The site on FlgN, a flagella synthesis protein from Marinimicrobium, poses a problem of mixed chemistry. Its helices set leucine, isoleucine and methionine side chains among amides and charged groups, so a binder has to cover greasy surface without burying polar atoms unpaired. The starting point is a 64-residue helical minibinder. All structures here are models, and the effects on binding are predicted from them rather than measured.

Target sequence: MTPSAESVSQMLAHDAQAIEELSQVLLQEREALEQRDLDALPPLIDAKNRLMAALGEHALQRQSWLDAATLPHNHEGWQKWLHQRPDTRGQAPQWQELAEHFEACRALNDINGKIIQRSRQTVGTLLDLLRGQSNDGPSLYNAQGRSGPQGGSQTLVKA

Starting binder: MSDEEIKEELKKAAKEFGFSPEGIEIALDEFDKFKKPNKKELDDKEEIELLISNLLTLAVLIMN

Co-folded model of the target and the binder:
Amino acid sequence: MTPSAESVSQMLAHDAQAIEELSQVLLQEREALEQRDLDALPPLIDAKNRLMAALGEHALQRQSWLDAATLPHNHEGWQKWLHQRPDTRGQAPQWQELAEHFEACRALNDINGKIIQRSRQTVGTLLDLLRGQSNDGPSLYNAQGRSGPQGGSQTLVKA
Amino acid sequence: MSDEEIKEELKKAAKEFGFSPEGIEIALDEFDKFKKPNKKELDDKEEIELLISNLLTLAVLIMN
């Protein structure tokens, strides 16, 4: 069924809060990695995973609504979805701002990914010591996608 | 862990968090872009946990 305008508003407000919290968690994760504050990492990973799961659930819900409206699974499709309804039309600027925050958060996450790759040996060794687990070996990194539908065109990443 | 084993753990974690097949595909594609200079197994469980969390978070951010 089509969601209520109140339900959509609550989802956008939740995601705005969640993306701000996720950005703060990523900044704290980066600081912990850089300062080698390994006691800080496990609760940050847990918080990051919780926030990521909540945002993912809402992304799936929005994709379901876009499918029902025959709109693409992207920012433009969601903008059109909001504009088609008088009761949600006013939320399109809020979504635009939120989309910018998602993009900024992605940049923070990308930086942390690179730090994890470069410092993983040191972090892993120290985490093993804190948890009483052995590391199988030191290394810089020690080194180290289907769904089901479609070979010829990709709905996720379309040029 | 080999690349194949990491991908299986990534799929398992993604399903546990309720990812759609589309979201799992995004995460796997990003893993393939996250190239290693050599294909040695990762020897550190915490490094793997950090890596998986980072890739799943990236997939969610791309989906939004």

Each design is made from the best one so far, called the reference, and compared with it.

## Design 1: E47H

With E47H in the binder, predicted affinity falls. E47, on the binder's third helix, lies against target R120, while the histidine variant has no reliable modelled placement. Losing a negative charge beside an arginine may be the cause. The starting binder remains the reference.

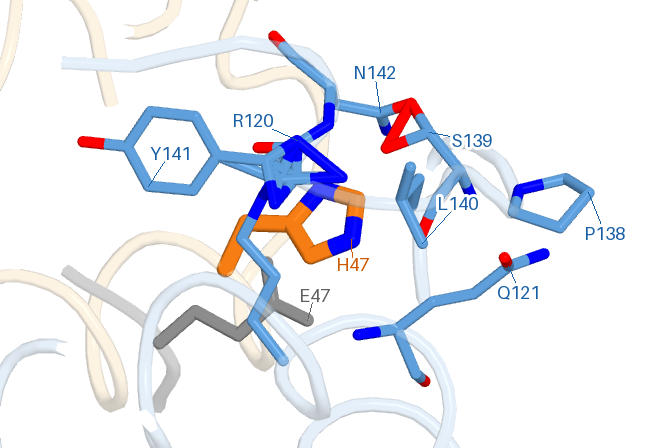
E47H overlaid on the earlier pose near target R120 and Q121, with the old side chain gray, the new one orange and target residues blue. In every panel, a dashed line is a polar contact in that particular model; the description keeps to bonds found in a majority of the models.

## Design 2: E46L

Variant E46L behaves as an improved binder in the model. The glutamate, also on helix 3, has no lasting contact, whereas leucine settles against target L38, L41 and P42 as the pose shifts. This nonpolar patch probably suits a side chain that sheds water easily. The variant becomes the reference.

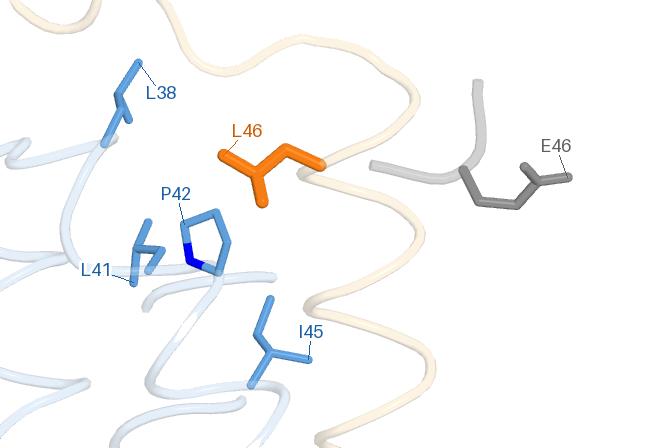
E46L with target L38, L41, P42 and I45, the old binder overlaid on the new pose.

## Design 3: E47D

The swap E47D brings no appreciable change in predicted binding. E47 only grazes target S119 and R120 in this reference, and the shorter aspartate loses that touch. The pose shifts, bringing binder F19 onto target M52 and binder S20 onto target L60. Keeping the charge may matter more than reach here. The reference stays.

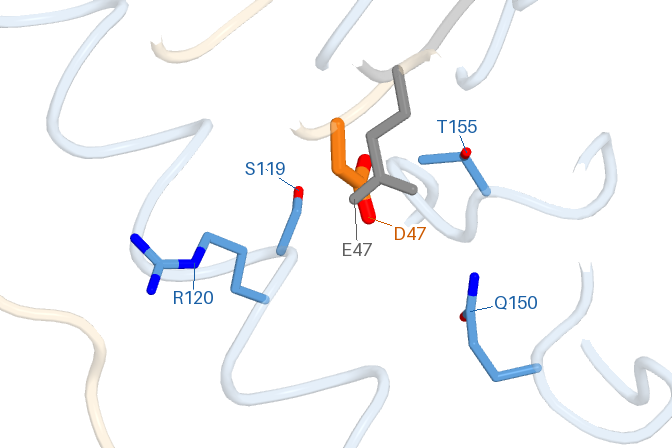
E47D with target S119 and R120.

## Design 4: E9R/L51I/L56M/N64Y

E9R/L51I/L56M/N64Y presumably makes the binder inferior to the reference. Beforehand, binder E9 has no steady contact, L51 brushes target I116, and L56 rests on target M52. The binder's terminal N64 hydrogen-bonds to target R62 and H75 and touches F102. The variant cannot be placed with confidence, so no single swap can be blamed, and all are dropped.

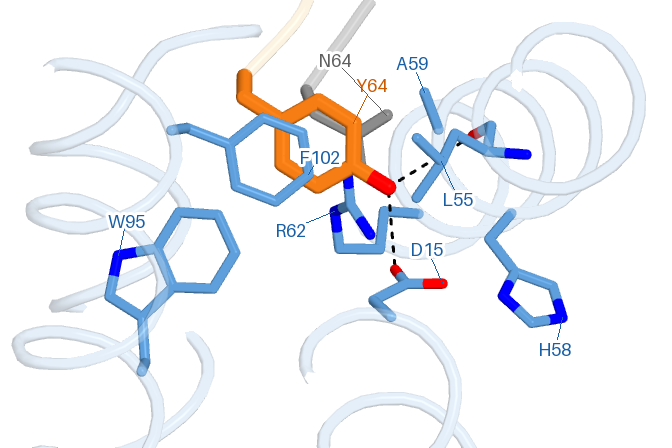
N64Y among target residues including R62, W95 and F102.

## Design 5: P37K/N38Y/N54Y/M63L

Putting in P37K/N38Y/N54Y/M63L raises predicted affinity sharply. The pose shifts, and binder positions 37 and 38, previously without steady contacts, reach target Q117: the lysine lightly, the loop tyrosine more fully. On helix 3, Y54 keeps a backbone hydrogen bond to target N109 and trades asparagine's side-chain bonds and I116 contact for packing on N109 and G113. Glycine plausibly leaves room for a ring. Binder L63 only skims target A59 and Q63, where methionine lay on A59 and L60. The swaps share the credit and together form the new reference.

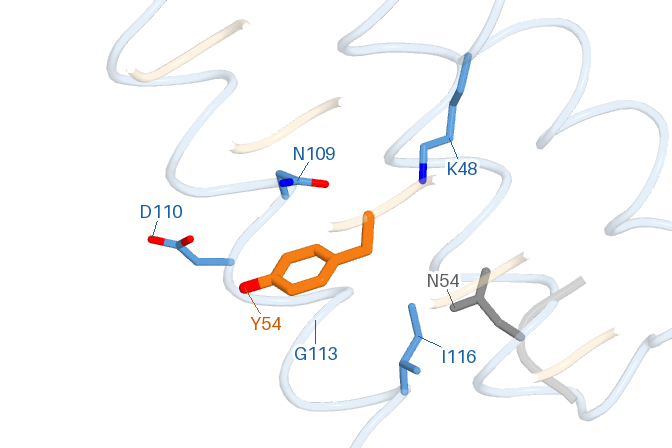
N54Y with target N109, G113 and I116, the old binder overlaid on the new pose.

## Design 6: F17I

F17I is computed to be a better binder. On helix 1, isoleucine meets the same target residues as phenylalanine: N49, M52 and A53. Elsewhere, binder Y38 leaves target Q117 to hydrogen-bond with the R120 backbone, binder S53 gains target I45, and binder V60 loses target L55. The smaller side chain may let the binder reseat, though the contacts do not settle this. F17I is carried forward.

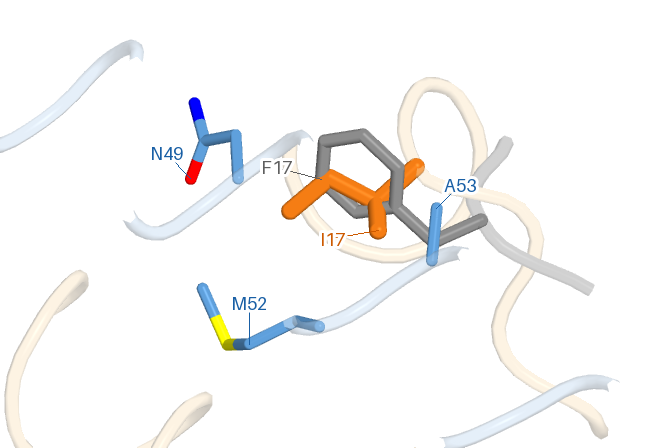
F17I with target N49, M52 and A53.

## Design 7: V60F/N64Q

The binder receives V60F/N64Q, and the predicted outcome is an improvement. Near the end of helix 3, valine touches target M52 alone, while phenylalanine spans M52 and L55. Binder Q64 stays on target F102 without asparagine's hydrogen bond to R62, and binder L56 comes off target M52. Wider nonpolar coverage may outweigh these losses, but neither swap is tested alone. Both enter the reference.

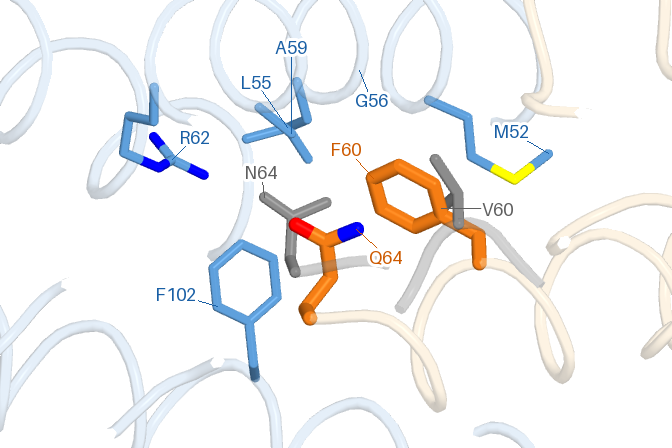
V60F and N64Q with target M52, L55, R62 and F102.

## Design 8: L42F/S53D/F60L/L61M

L42F/S53D/F60L/L61M is expected to bind far more weakly than the reference. In the reference, binder L42 leans on target R120, and binder S53 touches target I45 and hydrogen-bonds to K48. Binder F60 covers target M52 and L55, while binder L61 sits on target F102, C105 and R106. No dependable pose emerges for the variant, perhaps because so many fitted side chains change together. It is discarded.

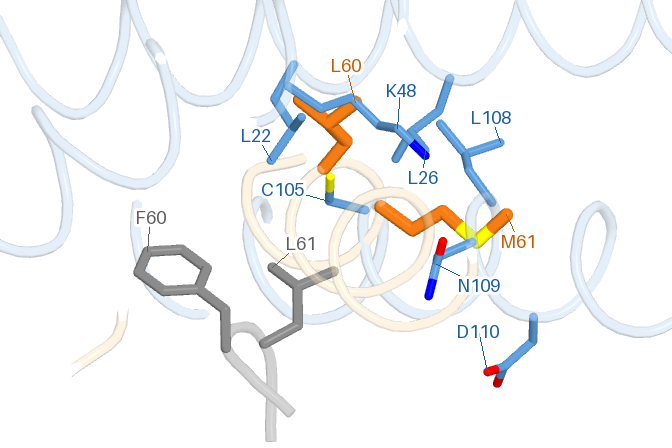
L61M and F60L overlaid on the earlier pose, with target residues including L22, C105 and N109.

## Design 9: E49K/Y54K/F60Y/L61Y

With E49K/Y54K/F60Y/L61Y, predicted affinity drops steeply. Binder E49 only brushes target I45, but the other swaps replace well-seated residues, and the variant's placement is uncertain. Lysine at 54 brings charge to target N109 and G113, and the tyrosines add bulk and hydroxyls to largely nonpolar contacts. Any of these could be costly. The reference stands.

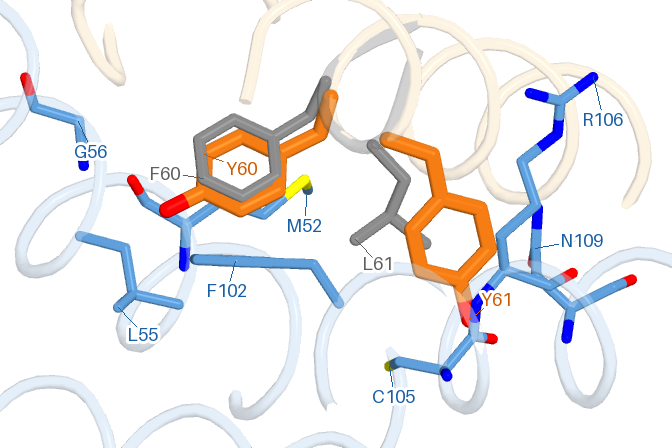
L61Y and F60Y overlaid on the earlier pose, with target M52, L55, F102 and C105.

## Design 10: K40S

Variant K40S is modelled as equivalent to the reference. The loop lysine grazes target L127 and the serine grazes target R120, so neither seems to contribute much. The swap is not kept.

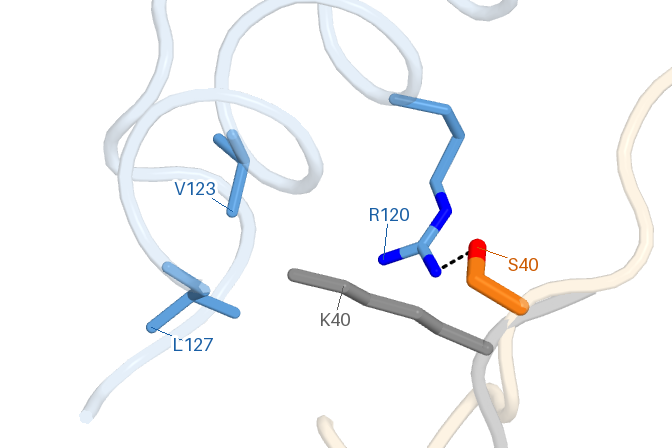
K40S with target R120, V123 and L127.

## Design 11: L46D/E47I

L46D/E47I gives a large decline in predicted binding. Binder L46 covers target L38, L41 and P42, and binder E47 now forms a salt bridge with target R120. Neither replacement holds a contact. As the pose shifts, binder L42, L50 and Y54 also lose interactions with target R120, I45 and N109, respectively. The likely problem is reversed chemistry, with an acid offered to the greasy patch and a hydrocarbon to the arginine. Both swaps are dropped.

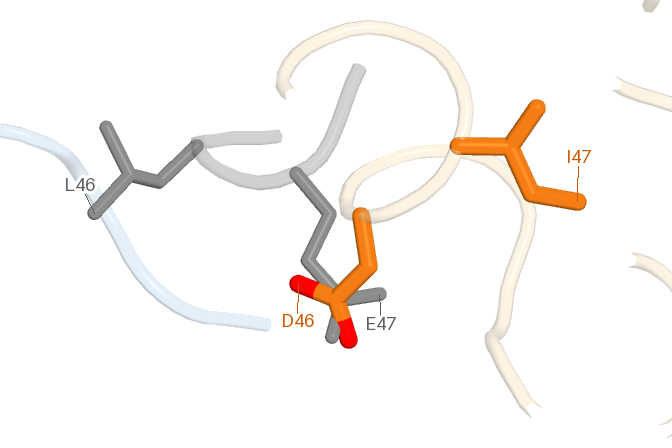
L46D and E47I, the old binder overlaid on the new pose, with no target residue close enough to draw.

## Design 12: K35R

K35R presumably leaves binding on par with the reference. Neither basic side chain on helix 2 steadily reaches the target, and a new contact between binder D44 and target L127 brings no evident benefit. The reference is unchanged.

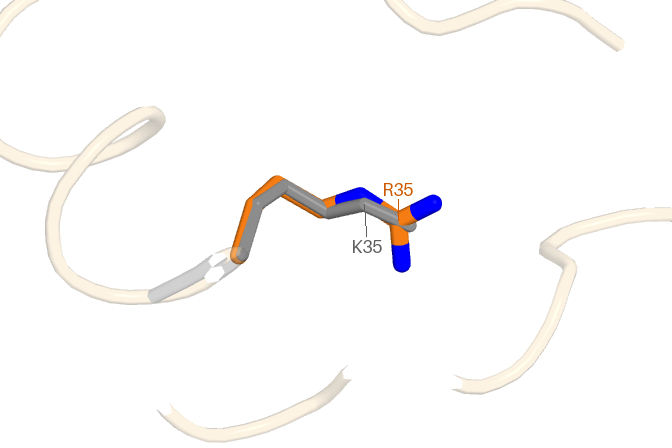
K35R, the old binder overlaid on the new pose, with no target residue within drawing range.

## Design 13: Y38D

When Y38D goes into the binder, predicted affinity holds. Tyrosine lies along target R120, and aspartate keeps that contact while adding a salt bridge. At a loop position, the cost of stripping water from the charges may cancel their attraction. Y38 stays.

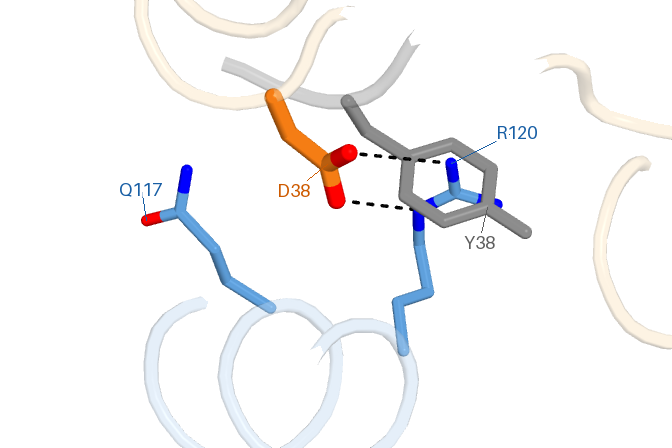
Y38D with target Q117 and R120.

## Design 14: L58T

L58T is computed to bind about as well as the reference. The helix 3 leucine has only glancing contact with target R106, N109 and D110. Threonine hydrogen-bonds to N109, but binder Y54 loses its backbone bond to that residue, suggesting an even trade. L58 stays.

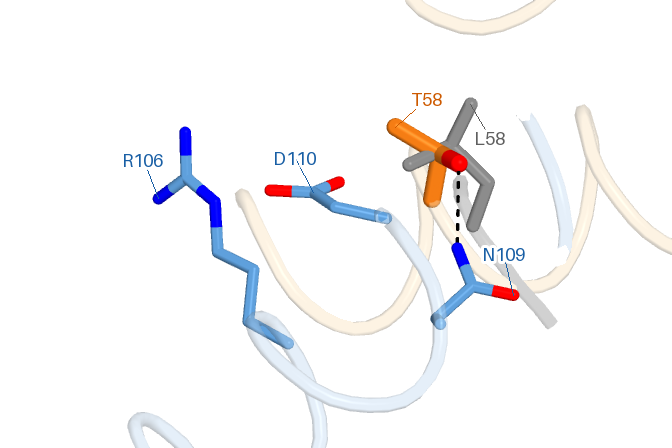
L58T with target R106, N109 and D110.

## Design 15: I62F

The change I62F makes little difference to predicted binding. Isoleucine, late in helix 3, rests on target R106, and the larger ring barely reaches it. That contact appears to be a minor one, and the swap is not adopted.

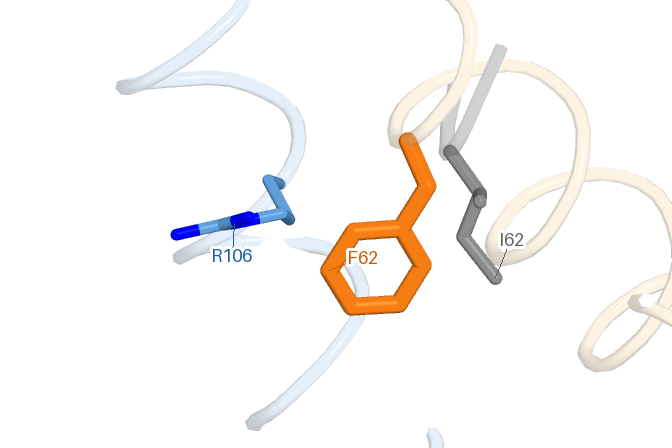
I62F with target R106.

## Design 16: K37L

K37L is expected to match the reference in binding. Lysine and leucine both just skim target Q117 from helix 2, so charge here seems unimportant. K37 is retained.

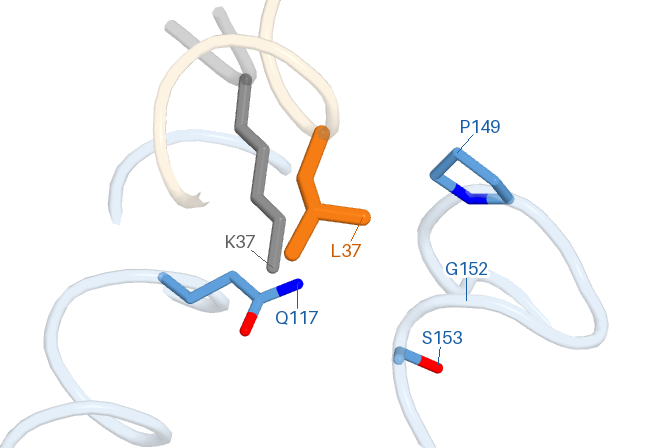
K37L with target residues including Q117 and P149.

## Design 17: F19H/L42M/L50M/Y54M

With F19H/L42M/L50M/Y54M, predicted affinity falls a long way. The replaced binder residues all touch the target: F19 at M52, L42 at R120, L50 at L41 and I45, and Y54 at N109 and G113. The variant yields no trustworthy pose. A polar histidine and flexible methionines may fit these surfaces poorly, though their effects cannot be separated. None is kept.

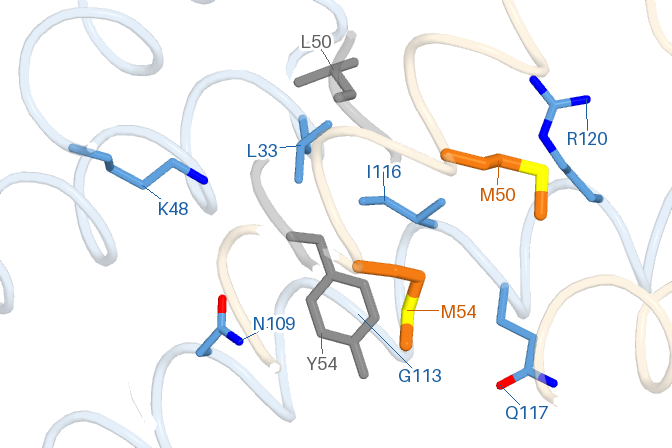
Y54M and L50M overlaid on the earlier pose, with target residues including N109, G113 and I116.

## Design 18: Y54N/L58T

Variant Y54N/L58T behaves much like the reference in the model. Asparagine gives up the ring's packing on target N109 and G113, but restores side-chain hydrogen bonds to N109 and contact with I116. Binder T58 again bonds to target N109. Since L58T alone is neutral, tyrosine appears dispensable here and may not explain the gain in design 5. The reference stays.

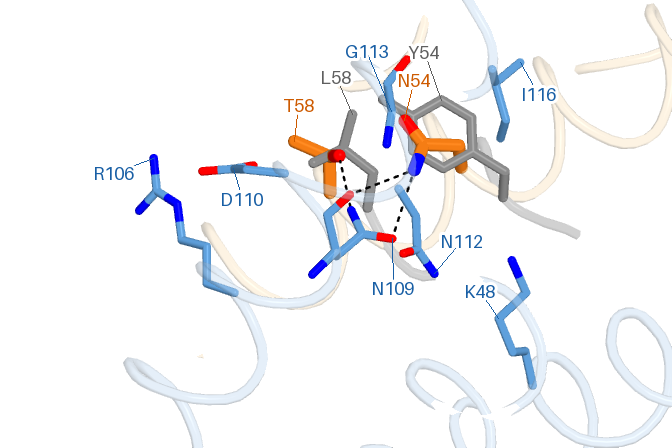
Y54N and L58T with target N109, G113 and I116.

## What the target wants

The best overall is design 7, which carries F17I/P37K/N38Y/E46L/N54Y/V60F/M63L/N64Q. It is predicted to bind far better than the start, with a confidently modelled interface.

Final binder: MSDEEIKEELKKAAKEIGFSPEGIEIALDEFDKFKKKYKKELDDKLEIELLISYLLTLAFLILQ

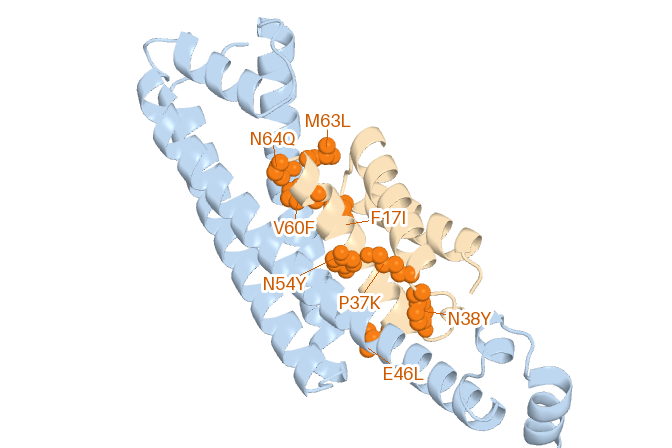
The final complex, with the target pale blue, the binder pale orange and side chains that differ from the start as orange spheres.

The predictions favor a binder whose third helix lays nonpolar side chains along the target. Leucine at 46, on target L38, L41 and P42, has direct support, as does isoleucine at 17 beside target M52. The best model also places binder L50 on target L41 and I45, binder F19 and F60 on target M52, and binder L61 on target F102 and C105, although these are only varied in groups.

At the polar contacts, the models favor an acid at binder 47 near target R120 and accept tyrosine or asparagine at 54 against target N109. Binder S53 supplies a small hydrogen-bonding partner for target K48. Binder positions 35, 37, 38, 40, 58 and 62 tolerate the swaps tried, and an added salt bridge or hydrogen bond there earns no clear gain. The predictions argue against an acid at 46, removing the acid at 47, and replacing several well-packed residues at once.